The binder covered a largely helical surface of the WHG domain-containing protein from Streptomyces sp. SID10815, where aromatic and aliphatic side chains form a greasy patch bordered by loops and charged residues.

Target sequence: MVHVQVRQASGDDNPVASLARLCVTYQEFARAEPDVYAVMLGGSRPAGFEFTADDRVMGLDVLRIPHAAIRRCMAAGRFREGDSSLLAWQLWCQMHGLAQLEAAGYFVGRHGADETLNGLLRDFAVASGDRPQAAERSVSAAS

The starting design, a three-helix minibinder of 71 residues: SLVEYLKDRVEEWQERYRKSGGTDEEVEKAFDFVLEFLENNPDELSDEDVKEIGKVIHFFIFALAEAKAKQ

Here is the predicted structure of the unmutated complex.
Amino acid sequence: MVHVQVRQASGDDNPVASLARLCVTYQEFARAEPDVYAVMLGGSRPAGFEFTADDRVMGLDVLRIPHAAIRRCMAAGRFREGDSSLLAWQLWCQMHGLAQLEAAGYFVGRHGADETLNGLLRDFAVASGDRPQAAERSVSAAS
Amino acid sequence: SLVEYLKDRVEEWQERYRKSGGTDEEVEKAFDFVLEFLENNPDELSDEDVKEIGKVIHFFIFALAEAKAKQ
Repeated sequence: MVHVQVRQASGDDNPVASLARLCVTYQEFARAEPDVYAVMLGGSRPAGFEFTADDRVMGLDVLRIPHAAIRRCMAAGRFREGDSSLLAWQLWCQMHGLAQLEAAGYFVGRHGADETLNGLLRDFAVASGDRPQAAERSVSAAS
Repeated sequence: SLVEYLKDRVEEWQERYRKSGGTDEEVEKAFDFVLEFLENNPDELSDEDVKEIGKVIHFFIFALAEAKAKQ
């Protein structure tokens, strides 16, 4: 029993699909909570606002979860070994930016938010070292 | 008020996290911290408070997404 679960997780043929699923679910949540997402934009910035050098909010590593997902992709040999912290930051920028633009109503034209997300995820995986066909299959499987 | 709104939403997210099988202690501590902060600051939040809570909300969304993906 435990071996089957560990084998499925570590033998998850598709840690890239697992990362993509995390991102798809992130977008689904952001889409369902538009007023919360307005709060996440940080409100207005009055005169005298000071950004502190503290790099953790309330002692919390905001990116811990996506960072661990990226590390699993590297450990499986799908992503090349590298600066996983920078990749997590880059991924968050894309997820946050997409959610903001969708909440603001910019996806009314030819290309929808879901198509854009899938493209971003495929390109992220390939840029991180994944093979193009493997990335395509993995992102499609997560959708 | 914004504080009452956020408190209501964060309480619902904590419940959703638990219902999705979430058990990460760091996540639970983050929920408890934000709820206590909002309880102790029932008036208007400063712009800096809103910014800091917004960052924690990103963490909550990832935690909820991870818990849901495991189901």

All structures and outcomes here are computed predictions, untested at the bench. Each round changed the working design, meaning the best binder so far.

## Round 1: D47G, G54A, F59V

On binder helix 3, D47 touched target P46, G54 grazed V39 and M40, and F59 rested on L60 and V62. This variant's predicted hold was far weaker, and it was dropped. No reliable binding pose emerged. Losing the phenylalanine ring may have mattered, but the changes cannot be separated.

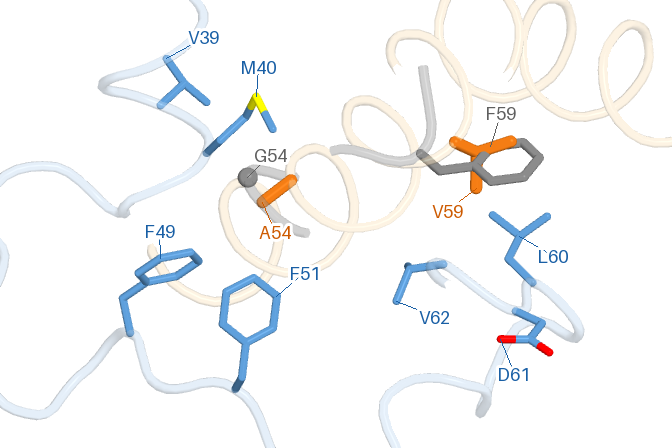
F59V and G54A near target M40, L60 and V62, with old side chains gray, new ones orange and target residues blue. These views use one predicted model apiece and draw its polar contacts as dashes; some don't hold up in repeat predictions, and the text doesn't count them.

## Round 2: V27D

V27, on binder helix 2, only brushed target R64. The computed call on V27D was far worse, and the binder could not be placed confidently. So faint a contact does not explain this; aspartate may have disturbed the binder's own helix or core.

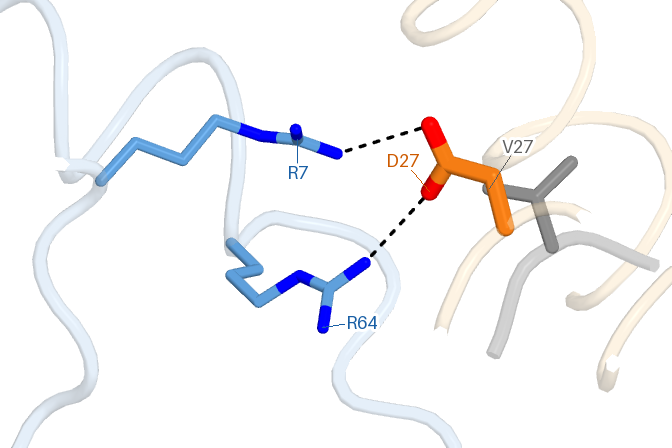
V27D beside target R7 and R64.

## Round 3: F62L

Binder F62, on helix 3, sat among target L22, Y26, I65, P66 and W92. With F62L, the complex was expected to be far less stable. No convincing pose remained, suggesting that leucine was too small for this hydrophobic pocket.

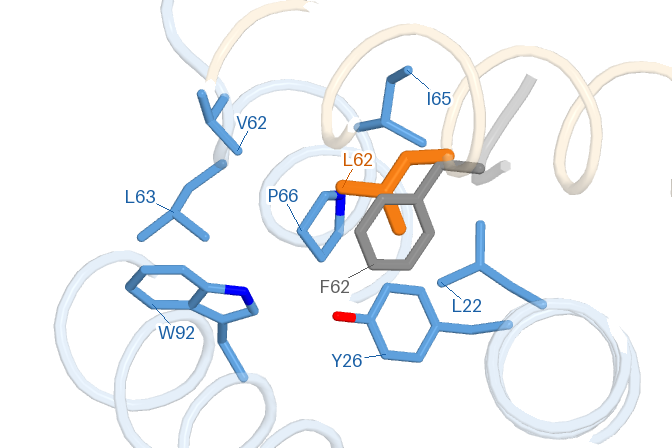
F62L among target L22, Y26, I65, P66 and W92.

## Round 4: F59W

The binder's F59, lying against target L60 and V62, became tryptophan. Predicted binding dropped. W59 kept both partners and reached target R64, but binder E26 lost its packing on L60, and binder K55 on V57. The larger ring may have nudged its neighbours away.

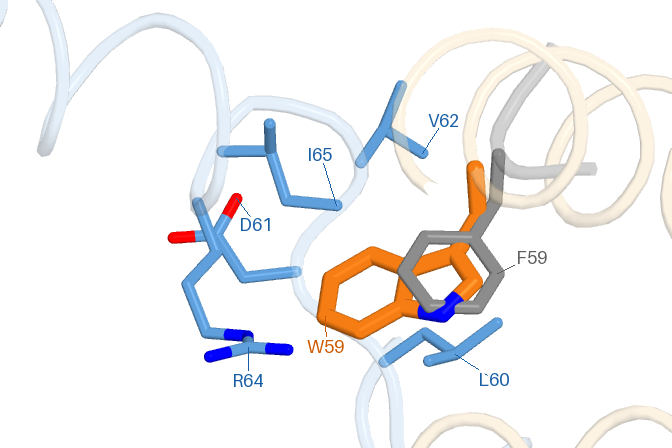
F59W with target L60, V62 and R64.

## Round 5: E26Q, E48W, A65N

Binder E26, on helix 2, touched target L60 and formed a salt bridge with R64. On helix 3, E48 had no steady partner, while A65 met target L22 and T25. Against the working design, the modelled hold was far looser, with no dependable pose. Removing a charge or crowding the alanine's site could each have contributed.

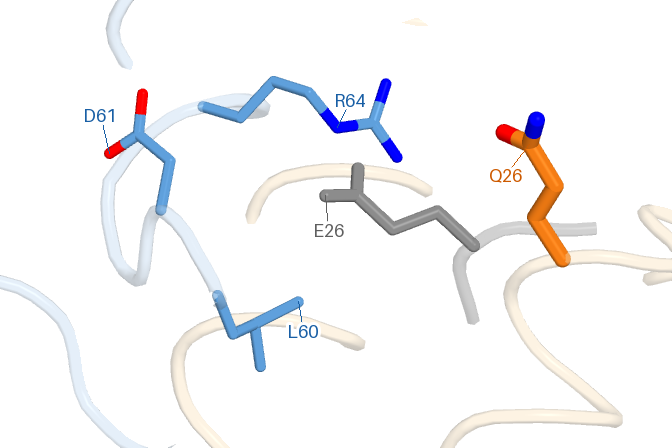
E26Q, laid onto the earlier design's pose, near target L60, D61 and R64.

## Round 6: D24E, E52L, L64F

D24, in a binder loop, paired with target R64; on helix 3, E52 skimmed target V57 and L64 leaned on F29. This variant's predicted grip was far weaker. Its placement was too uncertain for contacts to reveal which change was responsible.

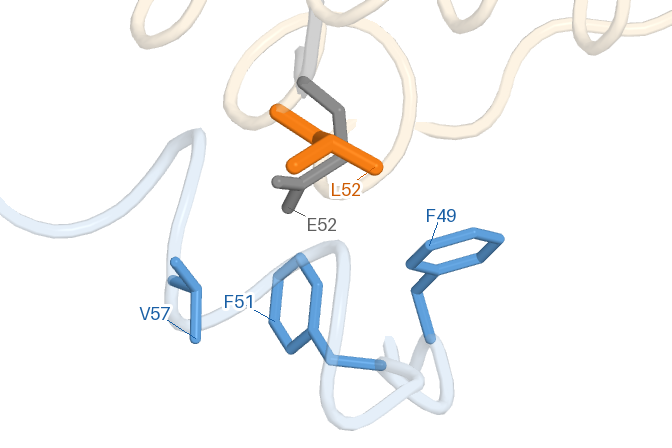
E52L near target F49, F51 and V57.

## Round 7: F62W

Tryptophan replaced binder F62 in the pocket of target L22, Y26, I65, P66 and W92. The computed call was better, and F62W entered the working design.

W62 retained those partners and added target C23 and M95. Binder A65 gained target Y26 and binder A69 gained R21, although contacts with target M58 and V36 were lost elsewhere. Together with the leucine result, this suggested a pocket that rewards a large aromatic side chain.

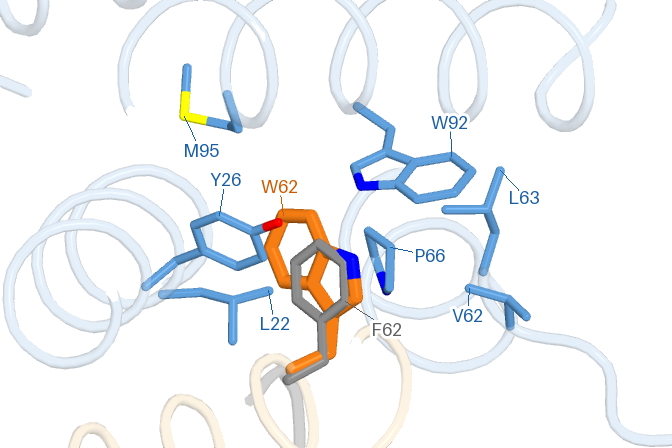
F62W among target L22, Y26, P66, W92 and M95.

## Round 8: L64A

Binder L64, resting on target F29, was trimmed to alanine. The complex was predicted to be far less stable, so leucine stayed. A64 still touched F29, but contacts shifted elsewhere, with binder W13 leaving target V36 and binder E26 leaving L60. A lone methyl group probably covered too little of the ring.

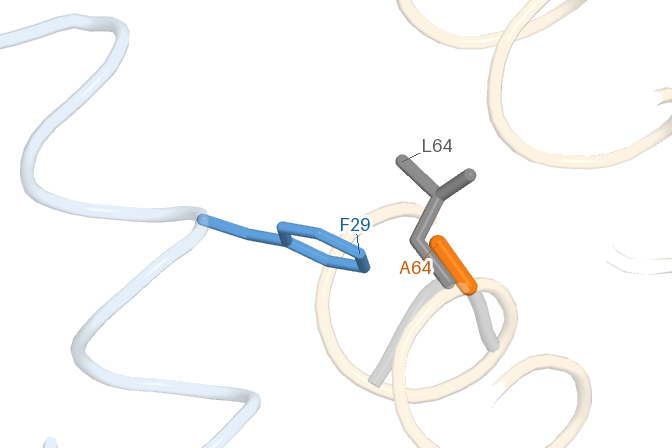
L64A beside target F29.

## Round 9: K55R, H58V, E66D

On helix 3 of the working design, K55 touched target F49 and hydrogen-bonded to the E50 backbone. Binder H58 hydrogen-bonded to target W92 and lay against it and H96, while binder E66 met I65. Predicted binding rose, and all three changes were kept.

R55 now lay along target F49 and F51, V58 contacted L41, V62 and W92, and D66 retained I65. The backbone of binder A65 also gained a hydrogen bond to target T25. Valine may suit those greasy surroundings better than polar histidine, though its effect was not isolated.

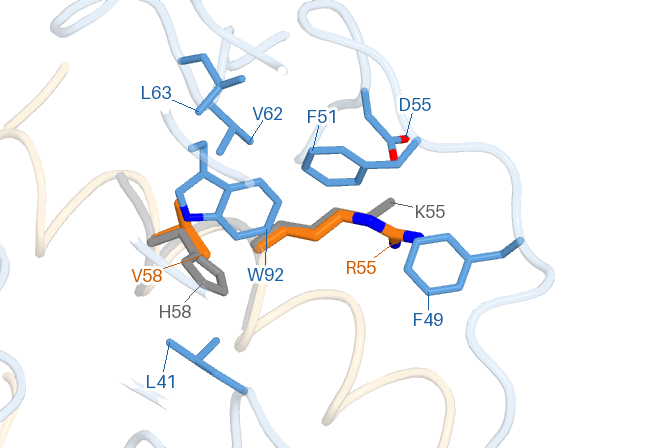
H58V and K55R near target L41, F49, F51, V62 and W92.

## Round 10: E26D, V56A, I61L

Binder E26 engaged target L60 and R64; on helix 3, V56 touched target V57 and L60, and I61 touched Y26, F29 and Y37. The modelled hold was about as firm as that of the working design, which stayed unchanged.

D26 kept only the salt bridge, A56 had no steady partner, and L61 lost F29. New contacts, including binder R16 on target F29 and binder L2 on M40, may have compensated.

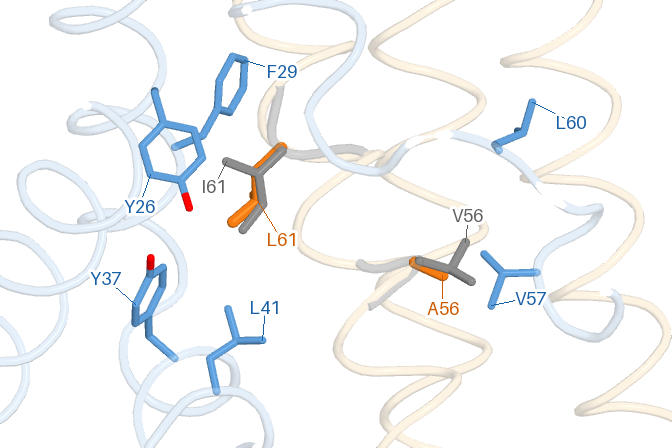
I61L and V56A near target Y26, F29, Y37, V57 and L60.

## Round 11: L64T

Threonine replaced binder L64 against target F29. The variant's predicted hold was far weaker. T64 still reached F29, but binder I61 no longer did, and binder W13 lost a hydrogen bond to target E33. Like alanine, threonine probably offered too little hydrophobic bulk, and it is also less comfortable in a helix.

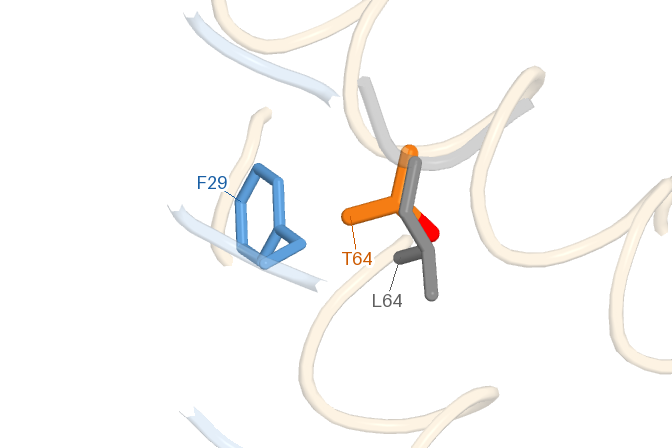
L64T beside target F29.

## Round 12: R9Q, I57H, F59N

R9, on binder helix 1, formed a salt bridge with target E33. On helix 3, I57 covered target M40, and F59 covered L60 and V62. The computed call was far worse, without a trustworthy pose. Putting polar groups against greasy partners while removing a charge pair was a plausible combined cause.

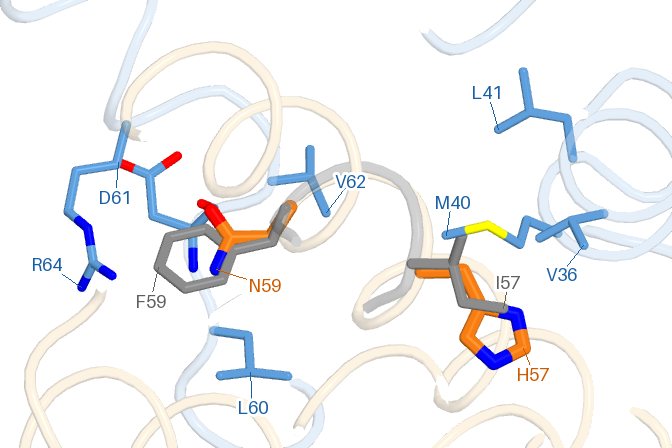
F59N and I57H near target M40, L60 and V62.

## Round 13: Y5H, V50L, K68N

Y5, on binder helix 1, grazed target E33, D35 and V36. On helix 3, V50 met target M40 and K68 met T25. With these changes, the complex was expected to be less stable.

H5 remained peripheral and N68 kept T25, but L50 only brushed target V39 and R45. Binder L6 and I53 also left M40, and the backbone hydrogen bond to T25 disappeared. These losses may have outweighed gains such as a salt bridge from binder D47 to target R45.

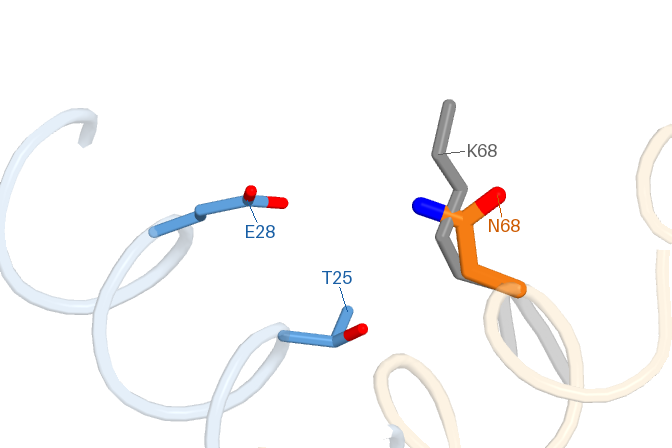
K68N near target T25 and E28.

## Round 14: R9L, F33Y, K68L

Binder R9 paired with target E33, F33 on binder helix 2 touched target M58, and binder K68 touched T25. Predicted binding fell. Each replacement kept its partner, and L68 added target F29. However, E33 lost both the salt bridge and its hydrogen bond from binder W13, and the backbone bond to T25 went too. Extra packing apparently could not replace those polar links.

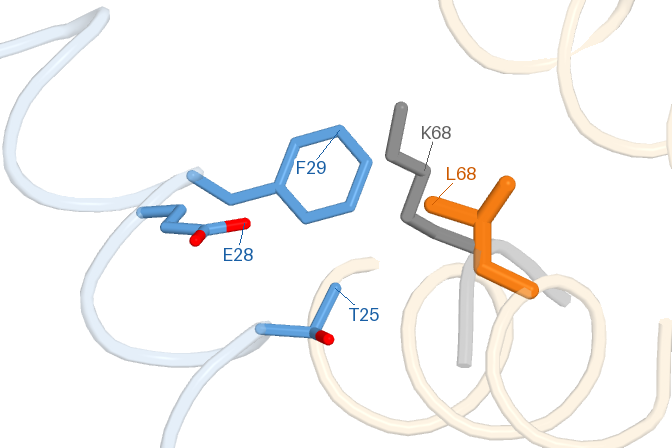
K68L near target T25, E28 and F29.

## Round 15: L6I, R55L, A69S

L6, on binder helix 1, touched target M40; on helix 3, R55 lay on target F49 and F51, and A69 on R21. Beside the working design, the modelled hold was neither clearly firmer nor looser, so nothing was kept. I6 added target V36, L55 moved to V57 and S69 retained R21, while the backbone bond to T25 was lost. Gains and losses seemed to cancel.

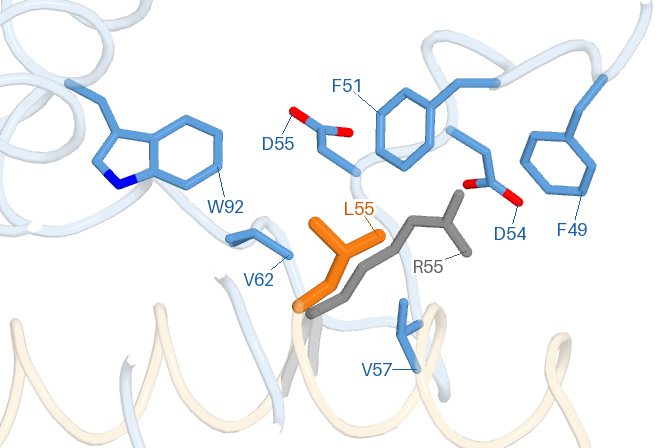
R55L near target F49, F51 and V57.

## Round 16: D66T

Binder D66, on helix 3, rested against target I65. With threonine there, the complex was predicted to be far less stable. T66 only skimmed target L22 and I65, binder W62 lost W92, and binder A65 lost Y26 and its bond to T25. Unlike glutamate or aspartate, threonine branches next to the backbone, which may have unsettled this stretch; the missing charge could also matter.

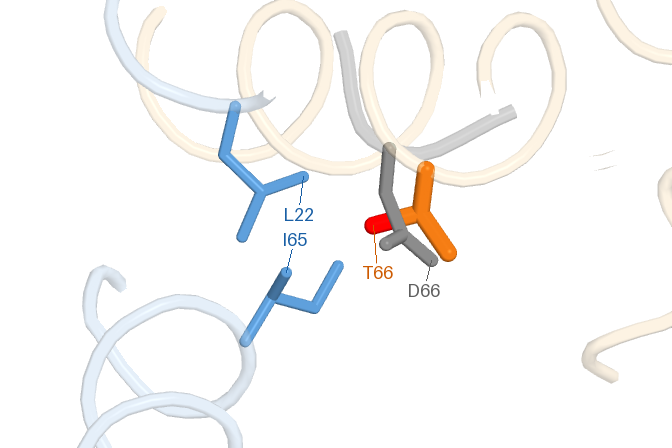
D66T near target L22 and I65.

## Round 17: K51E, G54K, A65S

On binder helix 3, K51 brushed target R45 and G54 grazed M40 and L41. Binder A65 sat against target T25 and Y26, its backbone bonded to T25. This variant's predicted hold was stronger, and all three changes were carried forward.

E51 formed a salt bridge with R45, replacing a like-charge pairing. K54 lay against M40 and L41 and hydrogen-bonded to the M40 backbone, while S65 added a bond to the Y26 backbone. Together these probably outweighed binder L6, I53 and I57 leaving M40, though no single change can take the credit.

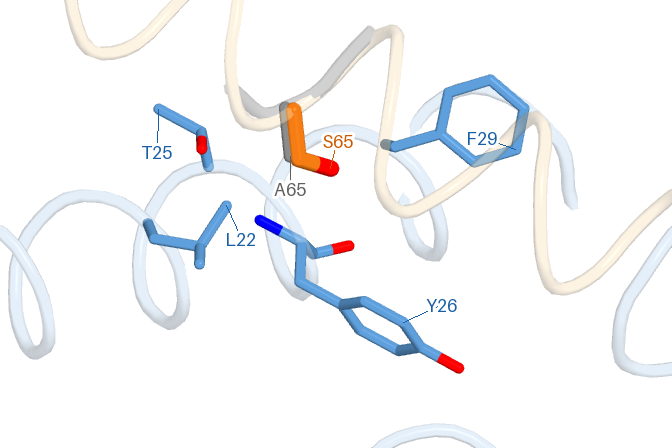
A65S among target L22, T25, Y26 and F29.

## What the target wants

The best design carried K51E, G54K, K55R, H58V, F62W, A65S and E66D. It was predicted to bind far better than the start, with a confidently modelled interface.

Final sequence: SLVEYLKDRVEEWQERYRKSGGTDEEVEKAFDFVLEFLENNPDELSDEDVEEIKRVIVFFIWALSDAKAKQ

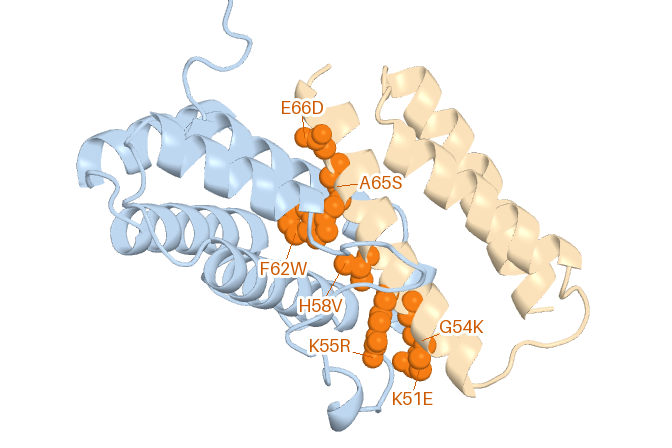
The final complex, with the target pale blue, the binder pale orange and side chains that differ from the start as orange spheres.

The predictions favored an interface carried by binder helix 3. Single changes gave the clearest lessons: a large aromatic at 62, preferably tryptophan, for the pocket around target Y26 and W92; leucine at 64 against target F29; and phenylalanine over tryptophan at 59, against target L60 and V62. At binder position 66, both acidic residues appeared in working designs, whereas threonine fared badly.

Grouped changes supported softer advice. The favored binder had valine at 58, an aliphatic side chain at 61, a small residue at 65 and lysine at 54 reaching the target backbone. Around this core, its charges complemented the target's: basic 9 and 16 faced target E33, acidic 24 and 26 faced R64, and acidic 51 faced R45.

The predictions argued against shrinking binder positions 62 or 64, placing aspartate at 27 and, less certainly, making 57 and 59 polar or removing the charge at 9.